Researcher: The target is the Gins51 C-terminal domain-containing protein from Nitrososphaerota, with this sequence: MSDNPEKDVYDVLNELWRKELESEGLIKLPEDLARKLKEYIGSLKHYLKVSDKETLSAEIKEAAVEAVSRLVRELFELRLRKILRHVLNNTQPENLFQFEMRFYPNLLKLIQDYREDVEEMATAVAYQDWEQVKSRYEVVSFLKDVDQIVGPNLEVYGPFKAGDVASLPAETARNLELASVVRIIKVLEPRI

The starting minibinder is: SRRERLIERLASYKGKVDEERYKKLQKLSDRELDDLIIYRVHGKGLPDSEEEAEEFVREFYKKL

Predicted structure:
């Protein structure tokens, strides 16, 4: 007889971890994963708050909390490595989870900034042009599906789908923003 | 440490530590220990009383 018709949070996490390990791309995580983790941990911590912490049941529950925490860290470490691979290879990741959606554009901007500095060193561009170079590209989020577009240097970008994030020449990004096709993403902001 | 205390409690029966089992648990990685604990949880959930906790430990010995 089944003792629990609902899947244990750890069993769910372990299945997700296994699938993430075996997949080349990011797997889709359940949208309610964060809520389920909060509820599971909250109930265990409530029990621990009102119980004698030296009881065996309390120690076992603490161990379970620690086990879940480790598995969460391991799962998102696997996902972080995949996100980094996408950024370095200029491919669009799918199935980003909640906080990863904000993380990804910041990382993309940082890597783009690094690569721009390397290109300037490689071409021996004069240092006094730094302000011009820093403004050459913008990271945008597409509000609409867009067919291929031709940039100012006749370079081709796209096609893109609504929700895609890309780095575009700053002039192109501003023109598309004025047309309400993209939103320029403010990355690395010091706001909380 | 909490890990050492947990291992001691898991290796104990009626207040006496089984040294052979204690040494086996000390050799486990954190992941192996977690898996062993969760195997029990998967089947019956976590204990909500000391009686259930003692049953948890007895079943744990069977898996060890």
């Amino acid at each position: 007889m089944s003792d629990n018709p609902e899947k244990d949070v750890y069993d769910v996490l372990n299945e997700l971890w296994r699938k993430e390990l075996e997949s080349e791309g990011l797997i889709k995580l359940p949208e309610d994963l964060a809520r389920k983790l909060k509820e599971y941990i909250g109930s265990l911590k409530h029990y621990l708050k009102v119980s004698d912490k030296e009881t065996l049941s309390a120690e076992i529950k603490e161990a379970a909390v620690e086990a879940v925490s480790r598995l969460v860290r391991e799962l998102f470490e696997l996902r972080l490595r995949k996100i980094l691979r996408h950024v370095l290879n200029n491919t669009q990741p799918e199935n980003l989870f909640q906080f990863e959606m904000r993380f990804y554009p910041n990382l993309l901007k940082l890597i783009q900034d690094y690569r721009e500095d390397v290109e300037e060193m490689a071409t021996a561009v004069a240092y006094q042009d730094w302000e011009q170079v820093k403004s050459r590209y913008e990271v945008v989020s597409f509000l609409k599906d867009v067919d291929q577009i031709v940039g100012p240097n006749l370079e081709v970008y796209g096609p893109f789908k609504a929700g895609d994030v890309a780095s575009l020449p700053a002039e192109t990004a501003r023109n598309l923003e004025l047309a309400s096709v993209v939103r320029i993403i403010k990355v690395l902001e010091p706001r909380i | 440490s909490r890990r050492e205390r947990l291992i001691e409690r898991l290796a104990s029966y009626k207040g006496k530590v089984d040294e052979e089992r204690y040494k086996k648990l000390q050799k486990l990685s954190d992941r192996e220990l977690d898996d062993l604990i969760i195997y029990r949880v998967h089947g019956k959930g976590l204990p909500d009383s000391e009686e259930e906790a003692e049953e948890f430990v007895r079943e744990f010995y069977k898996k060890l």

All structures and binding effects here are computed estimates that only experiments could confirm.

Is a binder with glutamate in place of both Arg2 and Asp30 expected to keep, gain or lose binding?

Modeller: Likely to keep it, so the starting design remains the baseline. Position 2 gives up salt bridges to target Glu62 and Glu66. Glu30 forms one with target Arg70, which Asp30 only grazes, but also approaches the like-charged target Glu74. Gains and losses may cancel.

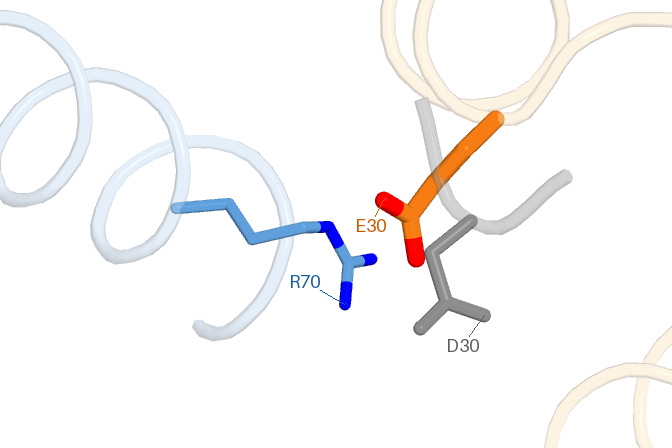
Glutamate in place of Asp30 beside target Arg70, with the old side chain gray, the new one orange and the target blue. Here and below, any dashes link polar atoms that lie close in one sampled model; some don't hold up in repeat predictions, and the text doesn't count them.

Researcher: Is predicted binding worse or better with glutamate in place of Asp34 and glutamine in place of Ala53?

Modeller: Worse. In the baseline, Asp34 rests on target Ala67 and pairs with target Arg70, while Ala53 sits against target Leu56 and Ser57. Longer side chains may crowd these spots, but the candidate has no reliable pose to show it.

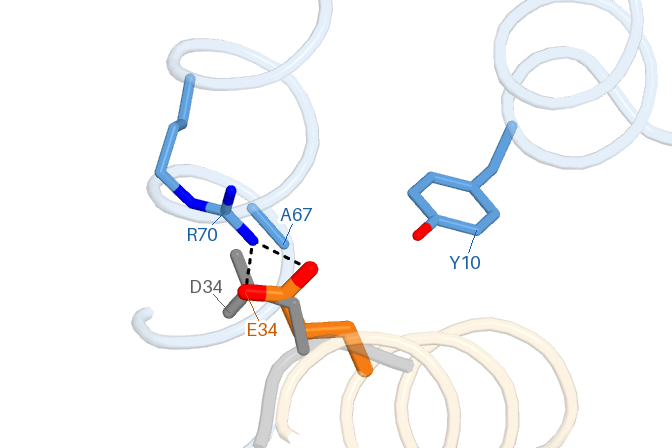
Glutamate in place of Asp34, with target Tyr10, Ala67 and Arg70.

Researcher: Tell me whether affinity rises or falls with asparagine in place of Gly43 and valine in place of Phe56.

Modeller: It is predicted to fall, and the binder's placement becomes uncertain. Phe56, in helix 4, lies against target Ile60, which the smaller valine may not reach. Gly43 has no lasting target contact, but replacing it could alter the binder's backbone.

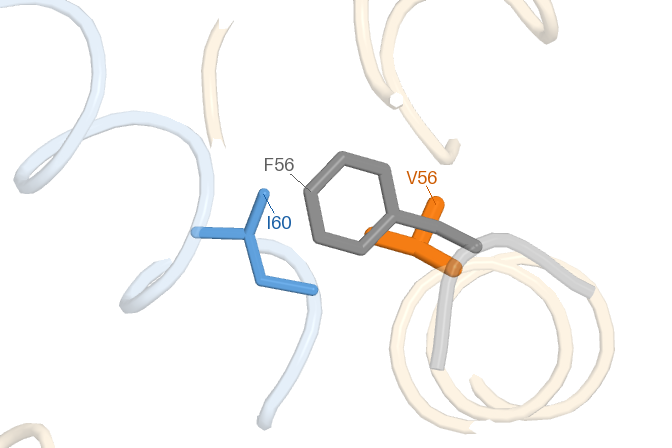
Valine in place of Phe56, with target Ile60.

Researcher: Should binding hold, improve or decline with tryptophan in place of Asp34 and leucine in place of Ile38?

Modeller: It is likely to decline, and no dependable pose emerges. Both original helix 3 residues touch target Ala67, with Ile38 also meeting target Tyr10. Tryptophan adds bulk and removes the charge that pairs with target Arg70, though leucine's different branching could also matter.

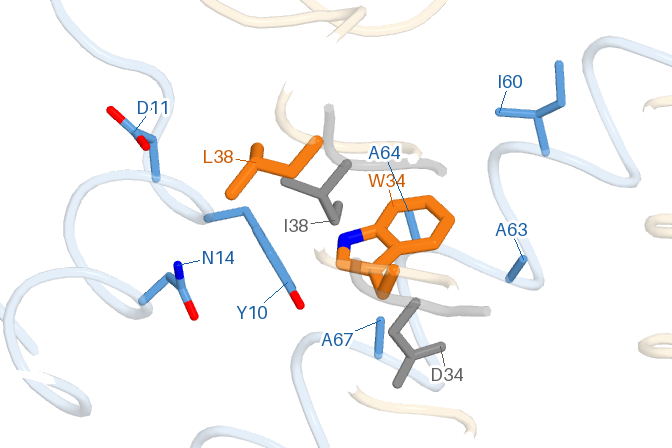
Tryptophan in place of Asp34 and leucine in place of Ile38, with target residues including Tyr10, Ala64 and Ala67.

Researcher: Is binding worse or better with isoleucine in place of Val41 and lysine in place of His42?

Modeller: Far better in the prediction, and this becomes the baseline. His42 only brushes target Asp11, whereas the longer, positively charged lysine forms a salt bridge with it. Ile41 just reaches target Ala64, where valine has no steady contact. Binder Leu6 and Leu46 each give up some packing. The new charge pair is a plausible cause, but neither replacement is tested alone.

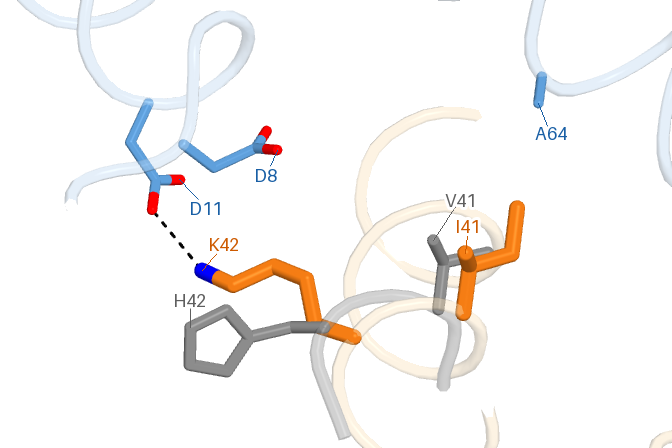
Lysine in place of His42 and isoleucine in place of Val41, with the old binder laid onto the new pose near target Asp8, Asp11 and Ala64.

Researcher: Tell me whether the binder gains or loses affinity with tyrosine in place of both Arg31 and Phe56.

Modeller: It loses a great deal of predicted affinity. Tyr31 keeps the hydrogen bond to target Asn14, but trades the salt bridge to target Glu74 and contact with target Trp17 for packing against target Arg70 and Leu71. Tyr56 still meets target Ile60. Binder Lys42 also loses its bridge to target Asp11, so weaker charge pairing may contribute.

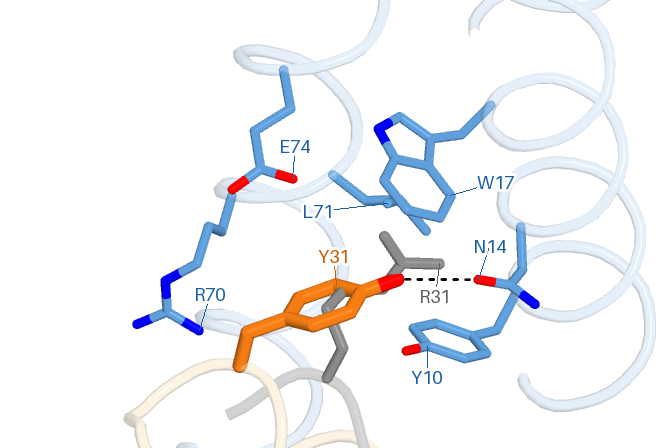
Tyrosine in place of Arg31, with target Asn14, Trp17, Arg70, Leu71 and Glu74.

Researcher: Is a candidate with tyrosine in place of Arg5 and glutamate in place of Asp30 expected to keep, gain or lose binding?

Modeller: Likely to lose heavily, with no trustworthy pose. In the baseline, Arg5 pairs with target Glu59, and Asp30 now pairs with target Arg70. Tyrosine removes a charge while glutamate preserves one, which casts suspicion on position 5 without isolating it.

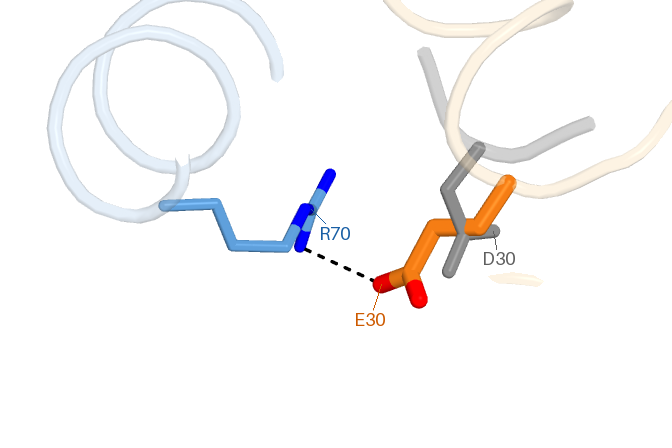
Glutamate in place of Asp30, with target Arg70.

Researcher: Is modelled binding worse or better with lysine in place of Arg5 and alanine in place of Leu6?

Modeller: Worse. Lysine keeps the charge but not the salt bridge to target Glu59, perhaps because it is shorter. Alanine loses leucine's contact with target Ala63 and only skims Glu59. Despite some new packing elsewhere, helix 1 appears less well seated.

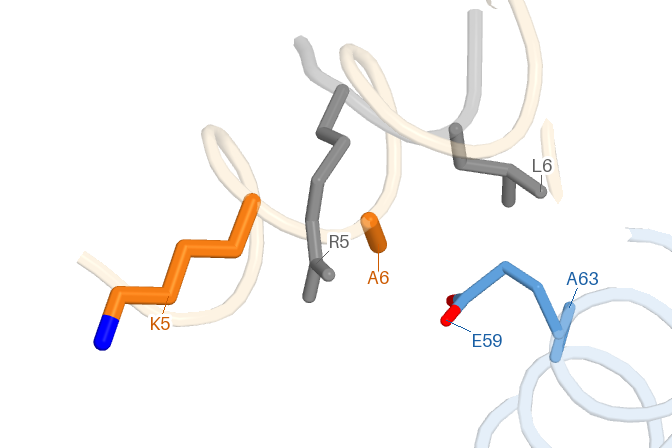
Alanine in place of Leu6 and lysine in place of Arg5, with target Glu59 and Ala63.

Researcher: Tell me whether tyrosine in place of Glu50 raises or lowers affinity.

Modeller: It sharply lowers predicted affinity and leaves the pose unresolved. Glu50, in helix 4, hydrogen-bonds to target Thr55 and Ser57 and to the backbone of target Leu56 and Ser57. A target helix begins there, and its exposed backbone amides probably suit a carboxylate much better than a bulky, neutral ring.

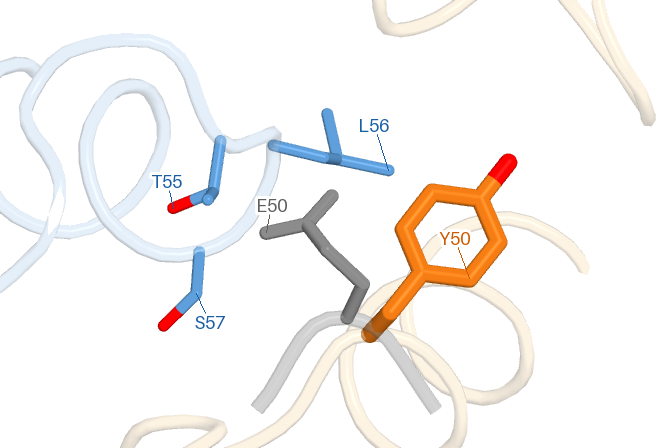
Tyrosine in place of Glu50, with target Thr55, Leu56 and Ser57.

Researcher: Would the binder keep, gain or lose binding with lysine in place of Arg40?

Modeller: It is likely to lose binding. Neither side chain steadily touches the target. Binder Ile37 leaves target Ala63, while binder Lys42 and Leu46 pick up target Lys7 and Glu6, respectively. These shifts do not clearly explain the loss.

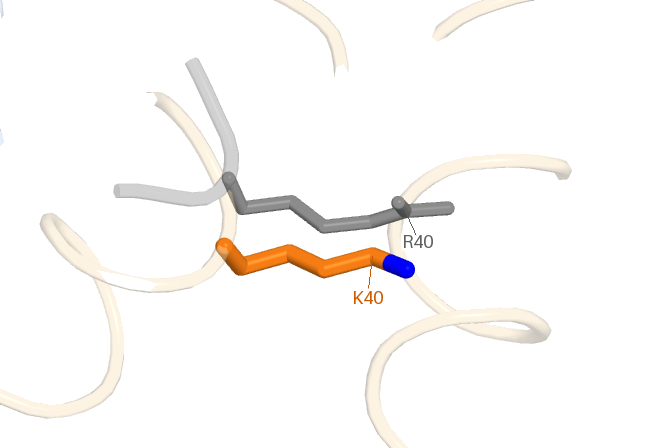
Lysine in place of Arg40, with no target residue close enough to draw.

Researcher: Is binding worse or better with methionine in place of Ile38 and glutamate in place of Arg58?

Modeller: Better, as computed, and both replacements join the baseline. Met38 lies against the same target residues as isoleucine: Tyr10, Ala64 and Ala67. Position 58 makes no stable target contact either way, and binder Ile37 loses target Ala63. Flexible methionine might fit the patch more comfortably, but the contacts do not reveal which replacement helps.

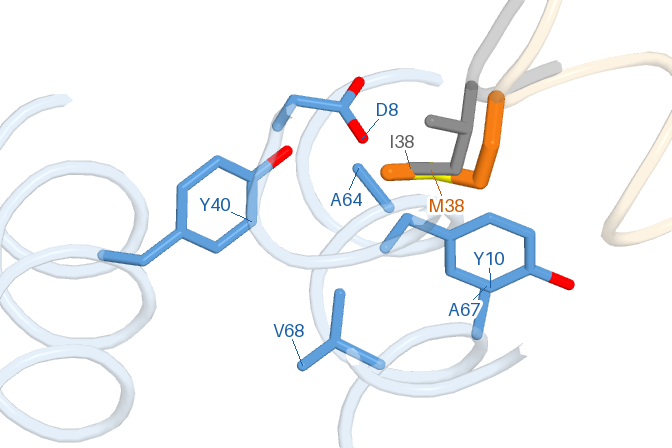
Methionine in place of Ile38, with target residues including Tyr10, Ala64 and Ala67.

Researcher: Tell me whether this baseline gains or loses affinity with lysine in place of Arg40.

Modeller: Neither; predicted affinity is about the same, and arginine stays. Again neither residue engages the target, so the earlier penalty may reflect the surrounding sequence or uncertainty in the prediction.

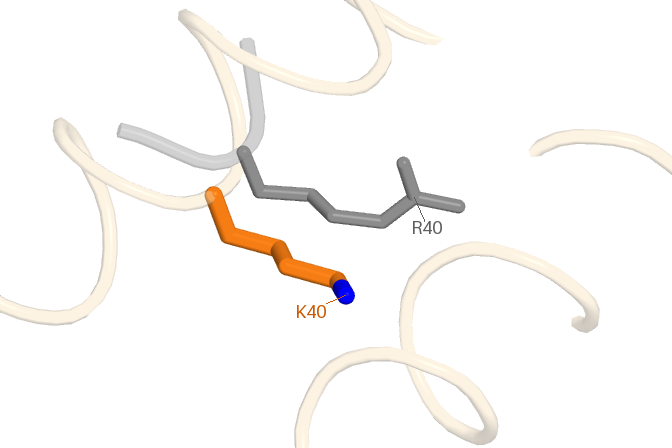
Lysine in place of Arg40, with no target residue within drawing range.

Researcher: Is leucine in place of Phe56 expected to preserve, strengthen or weaken binding?

Modeller: Likely to preserve it, leaving the baseline as it is. Leucine still covers target Ile60. Binder Ile41 gains contact there too, while binder Leu46 loses target Lys61. A sizeable hydrophobic side chain seems sufficient at position 56, even without a ring.

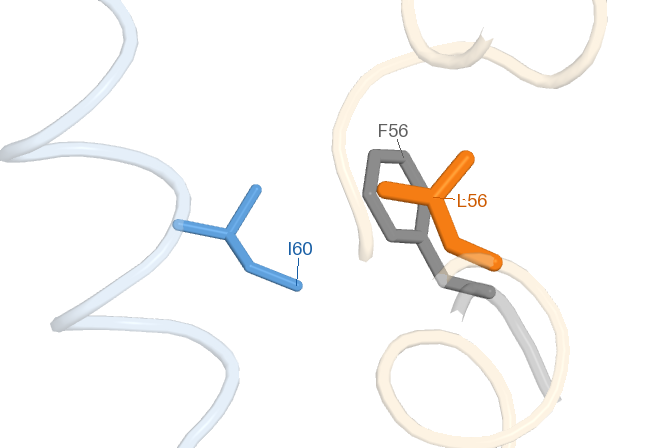
Leucine in place of Phe56, with target Ile60.

Researcher: Is predicted binding worse or better with glutamine in place of Leu10?

Modeller: Far worse. Leu10, in helix 1, only lightly touches target Leu56 and Ile60, and glutamine makes no lasting contact. That small difference hardly explains so large a drop. Leucine may support the binder's hydrophobic core next to the interface, where a polar amide would fit poorly.

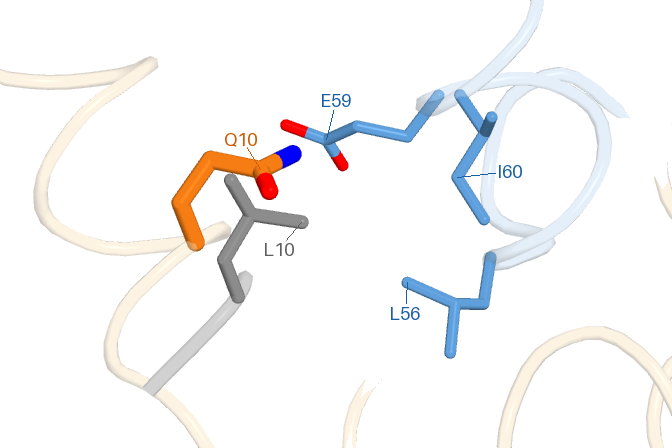
Glutamine in place of Leu10, with target Leu56, Glu59 and Ile60.

Researcher: Tell me whether affinity rises or falls with phenylalanine in place of Ile41 and serine in place of Glu50.

Modeller: It falls steeply in the prediction. Phe41 reaches target Tyr40 and Leu44, where isoleucine only grazes target Ala64. The short serine, however, loses all of glutamate's contacts with target Thr55, Leu56 and Ser57. That echoes the result for tyrosine at position 50, although Phe41 could share the blame.

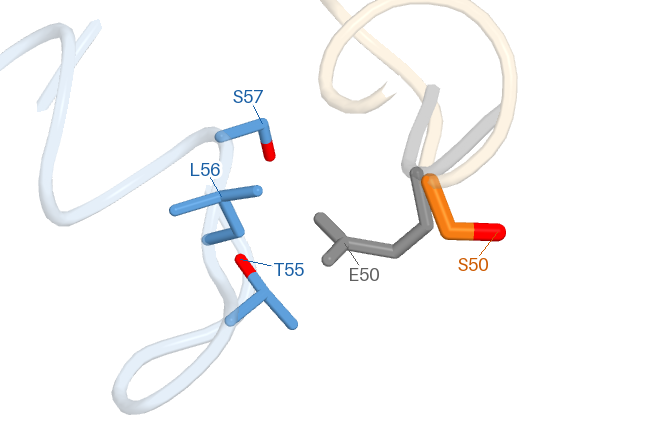
Serine in place of Glu50, with target Thr55, Leu56 and Ser57.

Researcher: Should a candidate with asparagine in place of Arg9 keep, gain or lose binding?

Modeller: It is likely to keep it, and the baseline stands. Arg9 forms a salt bridge with target Glu59, leans on target Leu56 and hydrogen-bonds to the backbone of target Glu54. Asparagine touches only Glu59, but its hydrogen bond there may be enough, perhaps helped by a regained bond between binder Glu50 and target Thr55.

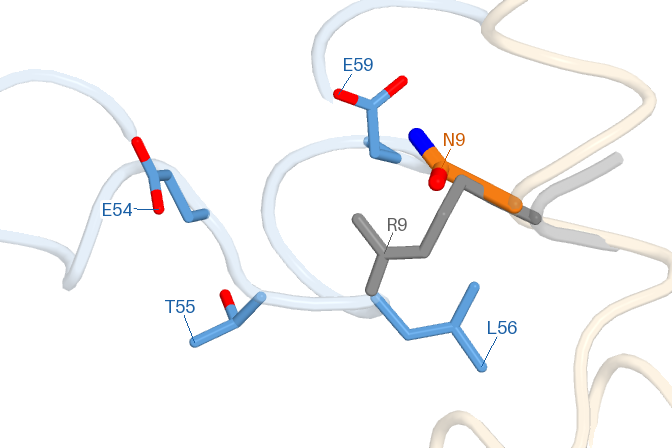
Asparagine in place of Arg9, with target Glu54, Thr55, Leu56 and Glu59.

Researcher: Is binding worse or better with glutamine in place of Arg31 and leucine in place of Phe56?

Modeller: Neither; modelled binding is about level, so these are not carried forward. Gln31 loses target Trp17 and Glu74, but keeps the hydrogen bond to target Asn14 and adds one to target Arg70. The new leucine only brushes target Ile60. Extra contacts from binder Asp34 and Asp35 around target Tyr10 may help compensate.

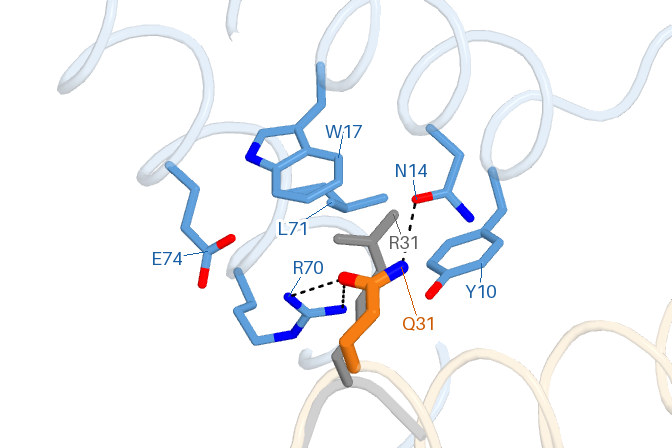
Glutamine in place of Arg31, with target Asn14, Trp17, Arg70 and Glu74.

Researcher: Tell me whether the binder gains or loses affinity with serine in place of Lys63.

Modeller: It gains predicted affinity and becomes the baseline. Neither residue at this helix 4 position holds a target contact, so the effect is presumably indirect. Binder Ile37 regains target Ala63 as binder Leu6 loses it, and binder Glu50 recovers its hydrogen bond to target Thr55.

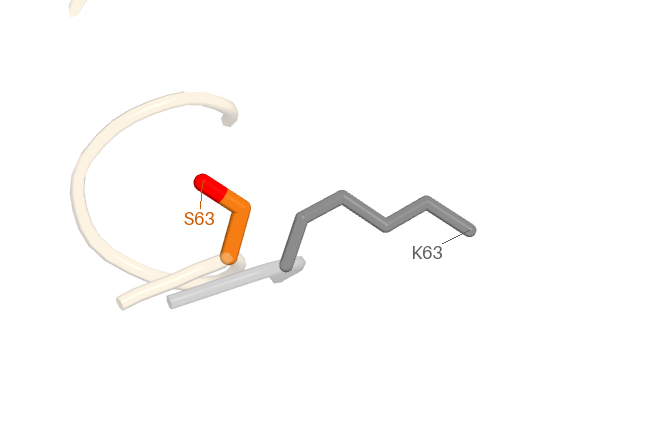
Serine in place of Lys63, with no target residue near enough to draw.

Researcher: Which design is best overall?

Modeller: That last candidate, which is predicted to bind far better than the start and has a confidently modelled interface. It carries Met38, Ile41, Lys42, Glu58 and Ser63: SRRERLIERLASYKGKVDEERYKKLQKLSDRELDDLIMYRIKGKGLPDSEEEAEEFVEEFYKSL

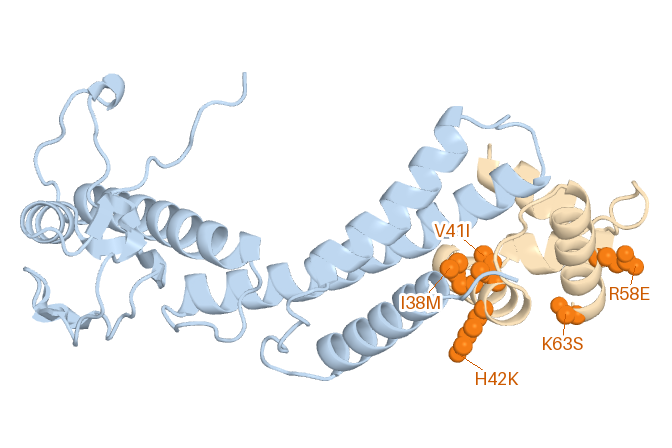
The whole final complex, with the target pale blue, the binder pale orange and side chains that differ from the start as orange spheres.

Researcher: What does this target want from a binder?

Modeller: The predictions favor a hydrophobic center bordered by polar and charged partners. In the center, binder Met38 covers target Tyr10, Ala64 and Ala67, while binder Ile41 and Phe56 meet target Ile60. Leucine also serves at binder position 56.

Around it, they favor binder Glu50 at the start of the target helix bearing Leu56 and Ser57. They also favor binder Lys42 opposite target Asp11, binder Arg5 opposite target Glu59, and binder Asp30 and Asp34 beside target Arg70, though that evidence comes from paired replacements. Binder positions 9 and 31 accept arginine or a neutral amide that hydrogen-bonds to target Glu59 and Asn14, respectively.

The predictions argue against removing the carboxylate at binder position 50 or putting polar glutamine at position 10, and, less certainly, against enlarging Asp34 or shrinking Phe56 to valine. They also favor serine over lysine at binder position 63, so residues outside the interface deserve attention too.